# Designing a minibinder for a Prochlorococcus fibrillin-domain protein

The target is the plastid lipid-associated protein/fibrillin conserved domain-containing protein from Prochlorococcus marinus.

Target sequence: MIKLSEFESAVDIPNQFERLMGVWELRWSSSKSPVLNYSPLLNNFQILDLDKSRALNFLSPKGFLGKLLSTNILAKLDIIDQKRINVTFEKAGIIGPQVFGKNMVFLSEIKTAQTGWLDTTVLTDKLRVCRGYKGTTFALLKREDLLIADFFNPINN

Starting binder: MSEAEEKLQEMMKKIEEKQDELVQEVFSDSDDDDDDGPDWFGLTLKIASKEVKLLVEVFKEESQ

This is the structural model for those sequences.
Amino acid sequence: MIKLSEFESAVDIPNQFERLMGVWELRWSSSKSPVLNYSPLLNNFQILDLDKSRALNFLSPKGFLGKLLSTNILAKLDIIDQKRINVTFEKAGIIGPQVFGKNMVFLSEIKTAQTGWLDTTVLTDKLRVCRGYKGTTFALLKREDLLIADFFNPINN
Amino acid sequence: MSEAEEKLQEMMKKIEEKQDELVQEVFSDSDDDDDDGPDWFGLTLKIASKEVKLLVEVFKEESQ
């Protein structure tokens, strides 16, 4: 039987890039907000693209509305140690519908430097648990059916 | 340029301006007495809720 402390001691992000890379769906949090404890009406994802040291928090309605627009925060990642990744927020805003084959992009540069971090306490092939710099715990499931590129391509038009 | 294209560009400019103001407000807000604080997912939600208000406001102005 594996204890939770053994899960945390087994986290070694520098040697676990393939496990960590991908699209992660938020399924639970210690936040009081109902939306941060999973909403069946929303796509609430964190996309980790470690090869390019970047991440994206993505929020959209499910269904057709979600194909039209999403809210995004783009961040730079810096691996600090076995469990901590520093997060520097770079841009935030709306990715809108396509016009002439290109998404309408309303991303604003974040002028005030803000850096946070995520401490990973559980990392398996499918489950990720982490604690954010404000003390919130997040539990996420990996969406192997979703591709990193599909979230970043509209931004890089 | 057609009237429809000109109206669309005007609306896009309004969205850009309001979106920029919204983002700077969220990331410069020093009101940090929230016990659970907006970690990264909380920031996304905060921005999204403000963006709904922004879009409603823009569409309302354009329907006058």

All structures and outcomes here come from computation, and none has been measured in an experiment.

1. Problem: Would the D31K, I47L mutant bind more weakly or more strongly than the starting binder, our first incumbent? Solution: More strongly, the prediction says, and both swaps carry forward. In binder helix 1, K31 reaches target Q114, where aspartate had no lasting contact. In helix 2, L47 keeps target T71 and trades I73 for A92, while binder F27 picks up both I73 and A92. The leucine may let the greasy side chains fit together better, though either swap could be responsible.

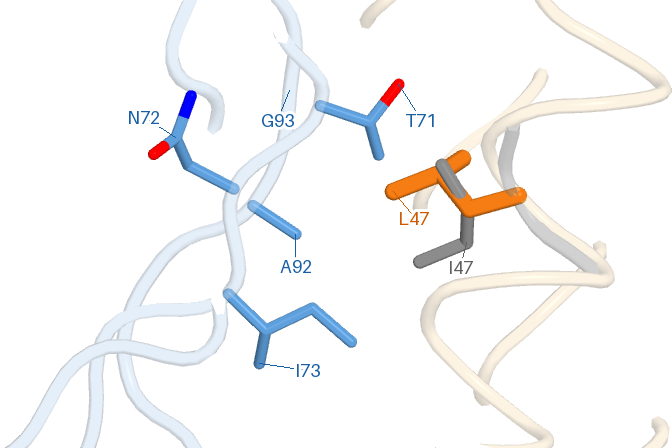
I47L, with the old side chain in gray, the new one in orange, and target residues including T71, I73 and A92 in blue. These views use one predicted model apiece and draw its polar contacts as dashes; the discussion ignores those that don't recur across predictions.

2. Problem: Do S28E, P38G and L54M disrupt association with the target? Solution: No, predicted association improves, and this mutant becomes the incumbent. Binder S28 only grazed target Q114, whereas E28 hydrogen-bonds to target T112. In the binder's loop, G38 gains a backbone hydrogen bond to target Y133, plausibly because glycine allows shapes that proline forbids. Binder M54 just brushes target I94. The swaps share the credit.

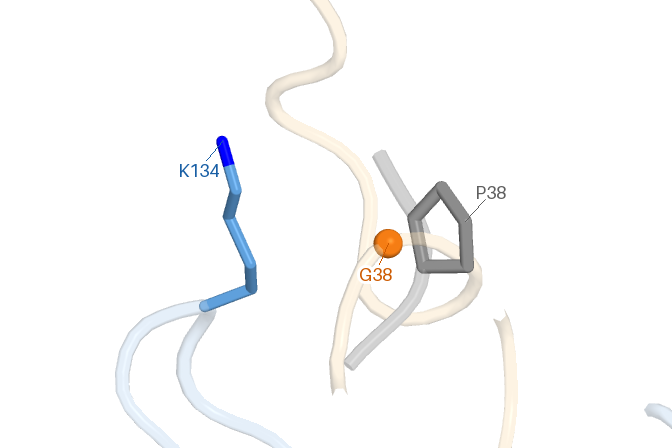
P38G in the binder's loop, beside target K134.

3. Problem: Can you tell whether the G38L, D39N, L55Q mutant binds less or more avidly than the incumbent? Solution: Far less avidly, as modelled, so it is dropped. Binder D39 hydrogen-bonded to the target backbone from Y133 through T136, an arrangement that suits a negatively charged carboxylate. Neutral N39 merely rests on target F138. That may be the main cost, but binder L38 also loses the bond to target Y133, and Q55 gives up leucine's contact with target L69.

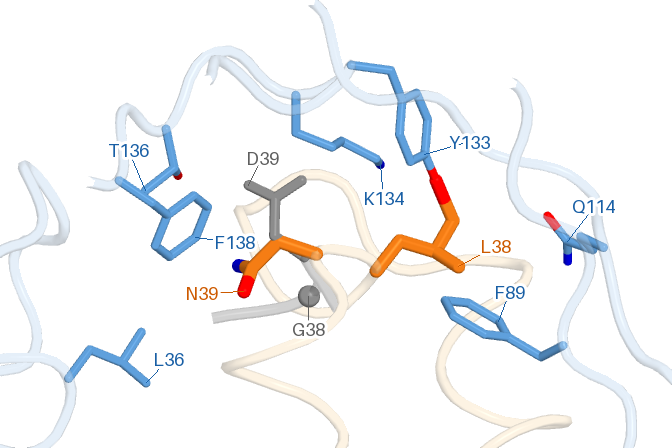
D39N and G38L, with target Y133, K134, T136 and F138.

4. Problem: Rate D39W, L45R and A48L together: do they help, hurt or make no difference? Solution: They hurt predicted binding, and the incumbent stays. Binder W39 abandons aspartate's backbone bonds and lies against target F89, Q114 and their neighbours. In helix 2, the larger R45 and L48 both touch more of the target, including L59. The added contact apparently cannot replace well-placed hydrogen bonds.

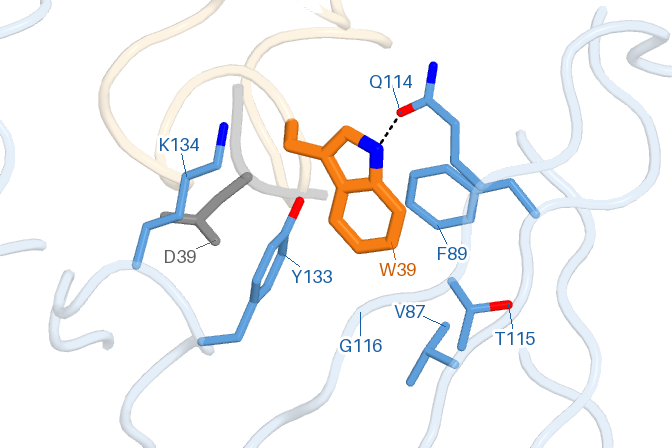
D39W among target F89, Q114, T115, G116 and Y133.

5. Problem: Would Q19T, D39E and L45A make binding weaker or stronger than the incumbent's? Solution: Stronger, by prediction, and all three swaps are kept. Binder E39 preserves aspartate's charge and hydrogen bonds on a longer side chain. T19 sheds glutamine's hydrogen bonds but still touches target F106, and A45 keeps target V35 while releasing L36. Binder D36 now contacts that leucine and bonds to target S31. The loop may be settling into a better position, though no single swap can claim the gain.

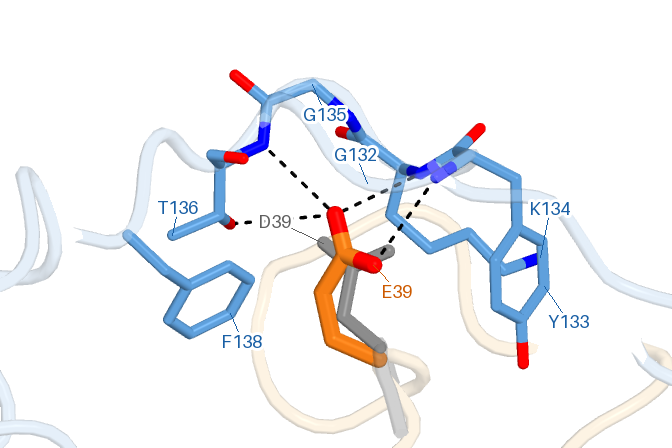
D39E beside target G132 through T136 and F138.

6. Problem: Do K18R, W40P and L43I disrupt association? Solution: No, computed association is about the same, and the incumbent stands. At the start of binder helix 2, W40 spreads across target strand residues including Q46, N57, I73 and F89, while proline touches only F89 and Y133. Binder I43 adds target I73, R18 stays out of contact, and binder D34 gains a salt bridge to target K134. The contacts do not readily explain why losing tryptophan costs so little.

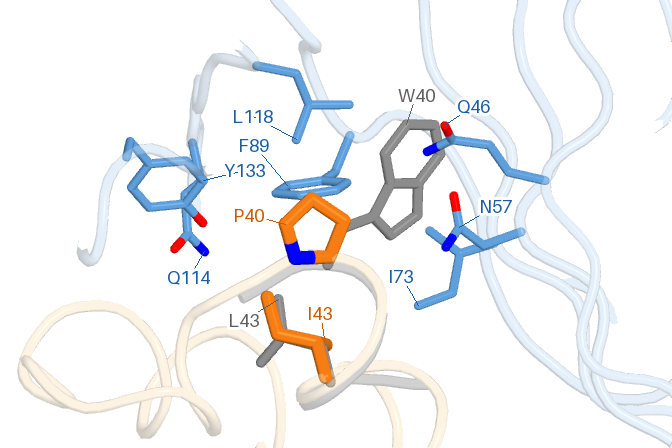
W40P and L43I, with target Q46, N57, I73, F89 and Y133.

7. Problem: Does the E16R, D36P, L43I mutant bind less or more avidly than the incumbent? Solution: Less avidly, the model suggests, so it is set aside. Binder D36 bonded to target S31 and lay against L36 and T136, and proline keeps none of this. Binder R16 retains target F106 and adds a bond to the V105 backbone, while L43I has already appeared in a neutral mutant. Suspicion therefore falls on the rigid proline in the loop.

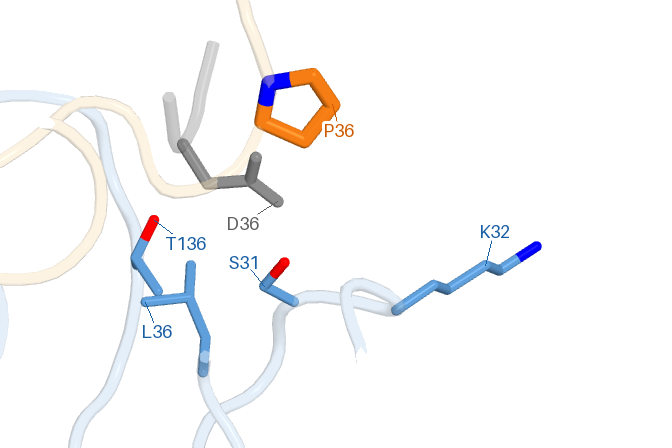
D36P near target S31, K32, L36 and T136.

8. Problem: Rate E16R with E51M: helpful, harmful or neutral? Solution: Neutral in the prediction, and neither swap is kept. Binder position 16 leans on target F106 with either charge, probably through the side chain's carbon stem. In helix 2, M51 loses glutamate's hydrogen bond to target T71 but stays against I94, so that bond looks dispensable.

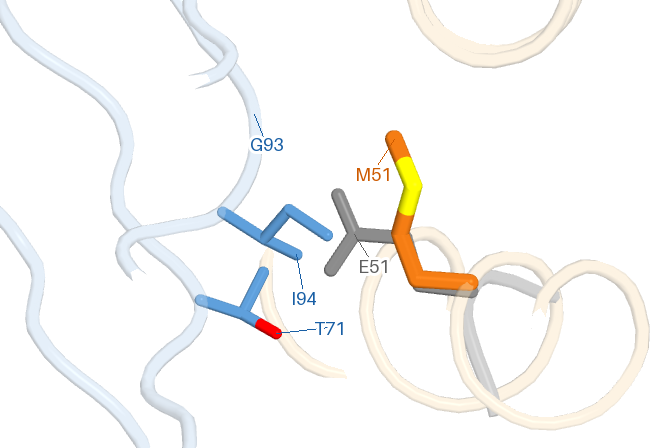
E51M with target T71, G93 and I94.

9. Problem: Would the I15Y, E39Q, A48V mutant bind more weakly or more strongly than the incumbent? Solution: Much more weakly, by computation, and it is discarded. Binder Y15 and V48 keep their predecessors' target partners, F106 and T71. Q39, however, exchanges glutamate's whole network for a bond to target Y133, and binder G38 loses its own bond there. Glutamine is nearly the same size as glutamate, which points to the missing carboxylate.

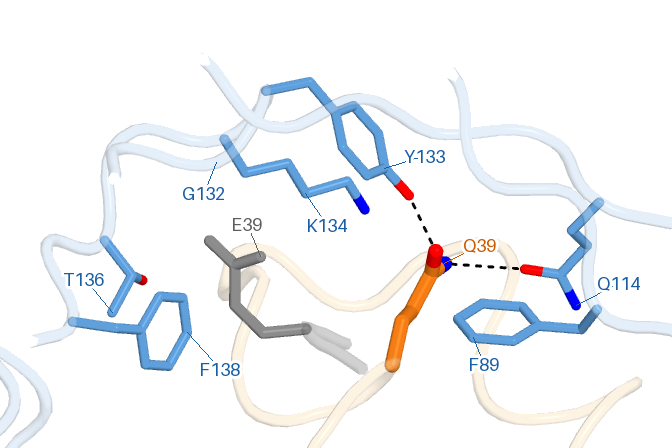
E39Q with target F89, Q114, Y133, K134 and T136.

10. Problem: Do D34N, E39S and F41L disrupt association? Solution: Yes, modelled association weakens, so the incumbent remains. Binder S39 touches only target K134 and loses glutamate's hydrogen bonds. In helix 2, F41 sat among target L26, N44, Q46, N57, F138 and L140, of which leucine reaches just L26 and F138. Binder position 34 skims target K134 either way, so the other two swaps are the likelier causes.

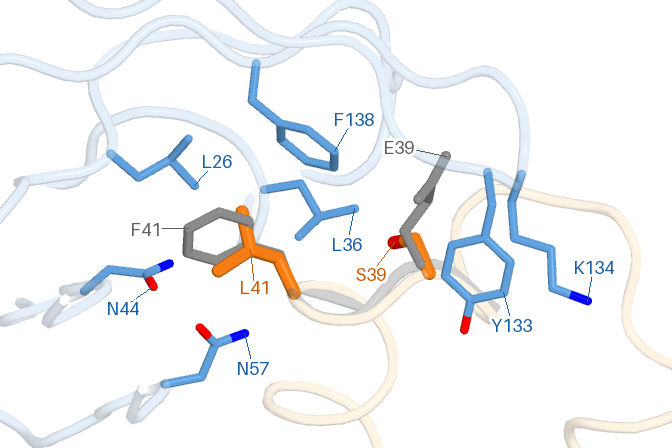
F41L and E39S, with target L26, N44, N57, K134 and F138.

11. Problem: Can you say whether I15D, Q24H and D36H make binding less or more avid? Solution: Far less avid than the incumbent's, in the model, and none is retained. Binder H24 loses glutamine's bonds to the backbone of target E109 and K111. D15 puts a charge against target F106, where isoleucine offered a nonpolar surface. H36 bonds to target T136 instead of S31 and takes an acid out of the loop. Any of these could contribute.

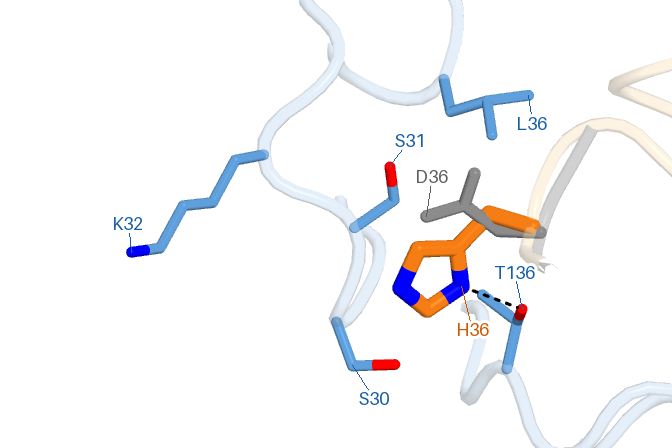
D36H beside target S31, L36 and T136.

12. Problem: Rate D20E, K31T and F41V: do they help, hurt or change nothing? Solution: They hurt predicted binding badly, and the incumbent holds. Binder V41 touches only target L36 and F138, leaving most of phenylalanine's site vacant. As with leucine, a smaller side chain seems a poor substitute for the ring. Helix 1 may share the blame, since E20 loses the hydrogen bond to target S108 and T31 lets go of target T112.

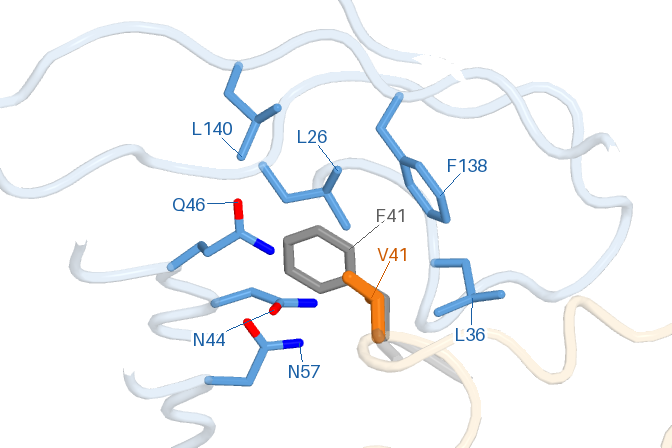
F41V with target L26, L36, N44, Q46, N57, F138 and L140.

13. Problem: Would the Q24M, E39Q, E51K mutant be a weaker or stronger binder than the incumbent? Solution: Far weaker, according to the prediction, so it goes no further. Binder Q39 sits against the same target residues as glutamate, G132, K134, T136 and F138, but without the hydrogen bonds. Filling the site is apparently not enough. Binder M24 also loses contact with the target, and K51 reverses a charge while keeping the bond to target T71, so Q39 may not act alone.

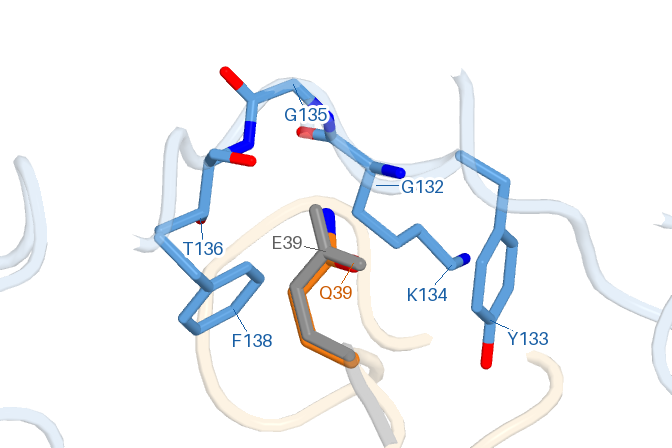
E39Q alongside target G132 through T136 and F138.

14. Problem: Do S30A, W40M and E51M disrupt association? Solution: No, predicted association is essentially unaffected, and the incumbent is unchanged. Binder M40 covers part of tryptophan's patch: target N57, I73, V87 and F89. Binder A30 and M51 give up hydrogen bonds to target Q114 and T71, respectively. Neither those bonds nor the full tryptophan ring appears essential.

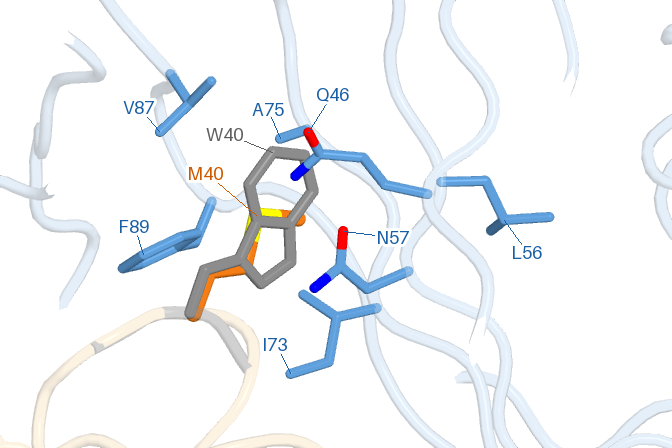
W40M with target N57, I73, V87 and F89.

15. Problem: Would you expect the D36E, W40F, E51M mutant to bind less or more avidly? Solution: About equally avidly, as computed, so the incumbent keeps its place. Binder E36 reproduces aspartate's contacts, including the bond to target S31, suggesting that either acid serves. F40 retains much of tryptophan's nonpolar footing on target I73, A75, V87 and F89. Binder M51 again holds only target I94.

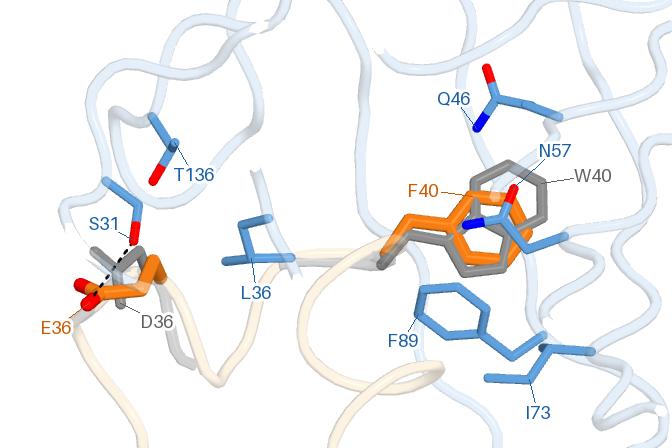
W40F and D36E, with target S31, L36, N57, I73 and F89.

16. Problem: Rate M12N, E16D and Q24E: helpful, harmful or neutral? Solution: Neutral for modelled binding, and the swaps are left behind. In binder helix 1, N12 and D16 still touch target F106, though methionine's contact with target M104 is gone. E24 loses the bonds to the backbone of target E109 and K111. Losing those bonds is therefore unlikely, by itself, to explain the large drops in mutants 11 and 13.

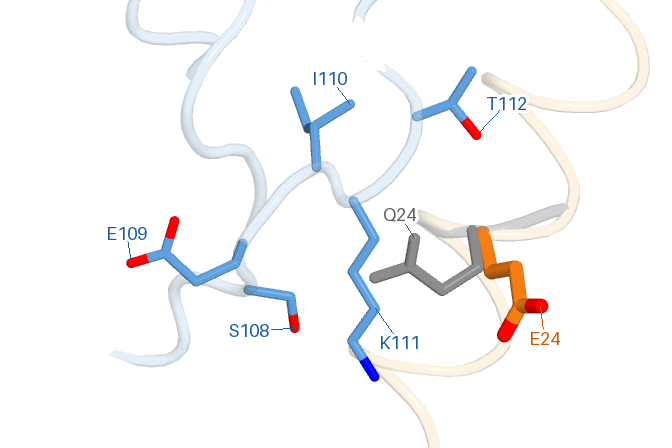
Q24E near target S108 through T112.

17. Problem: Would E16R, G38S and E51D weaken or strengthen binding relative to the incumbent? Solution: Probably neither, as the predictions are roughly equal, and the incumbent stays. Binder S38 keeps glycine's backbone bond to target Y133 and adds contact with K134, so a small side chain seems to fit. Binder D51 still bonds to target T71, and R16 still rests on target F106.

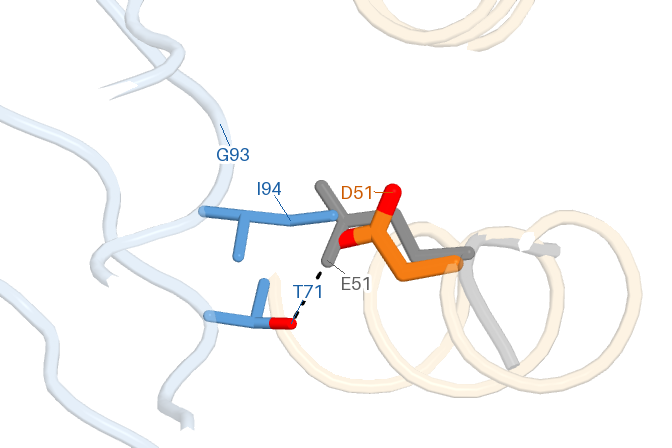
E51D with target T71, G93 and I94.

The best design overall is mutant 5, which is predicted to bind far better than the start, with a confidently modelled interface. It carries Q19T, S28E, D31K, P38G, D39E, L45A, I47L and L54M.

Final binder: MSEAEEKLQEMMKKIEEKTDELVQEVFEDSKDDDDDGGEWFGLTAKLASKEVKMLVEVFKEESQ

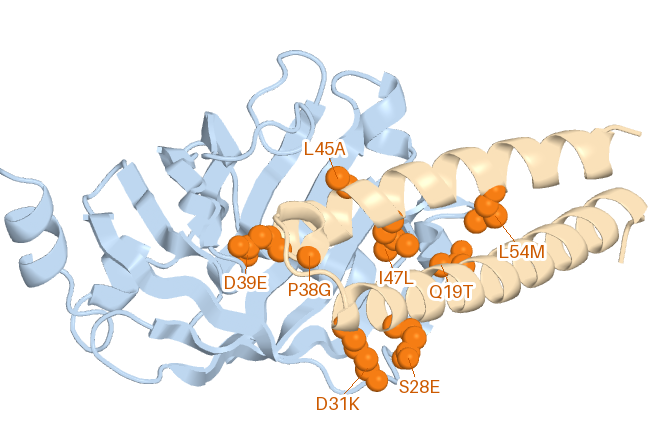
The final complex, with the target in pale blue, the binder in pale orange, and side chains that differ from the start as orange spheres.

What does this target want from a binder? Every mutant combines swaps, so the lessons for single positions are inferences. The predictions most clearly favor glutamate or aspartate at binder position 39, hydrogen-bonded to the target backbone from Y133 through T136. Every mutant with asparagine, glutamine, serine or tryptophan there fares worse. In the same binder loop, they favor an acid at 36, facing target S31, and a small residue such as glycine or serine at 38.

On the target's strands, the predictions favor phenylalanine at binder position 41, against target L26, F138 and L140. Binder F27 and L47 supply further nonpolar contact, and I15 covers target F106. Binder W40 tolerates replacement despite its broad footprint, and positions 16 and 51 also allow some variety. The changes to avoid, as modelled, are removing the carboxylate at 39, shrinking F41, placing proline or histidine at 36 and, less certainly, putting a bulky residue at 38 or a charge at 15.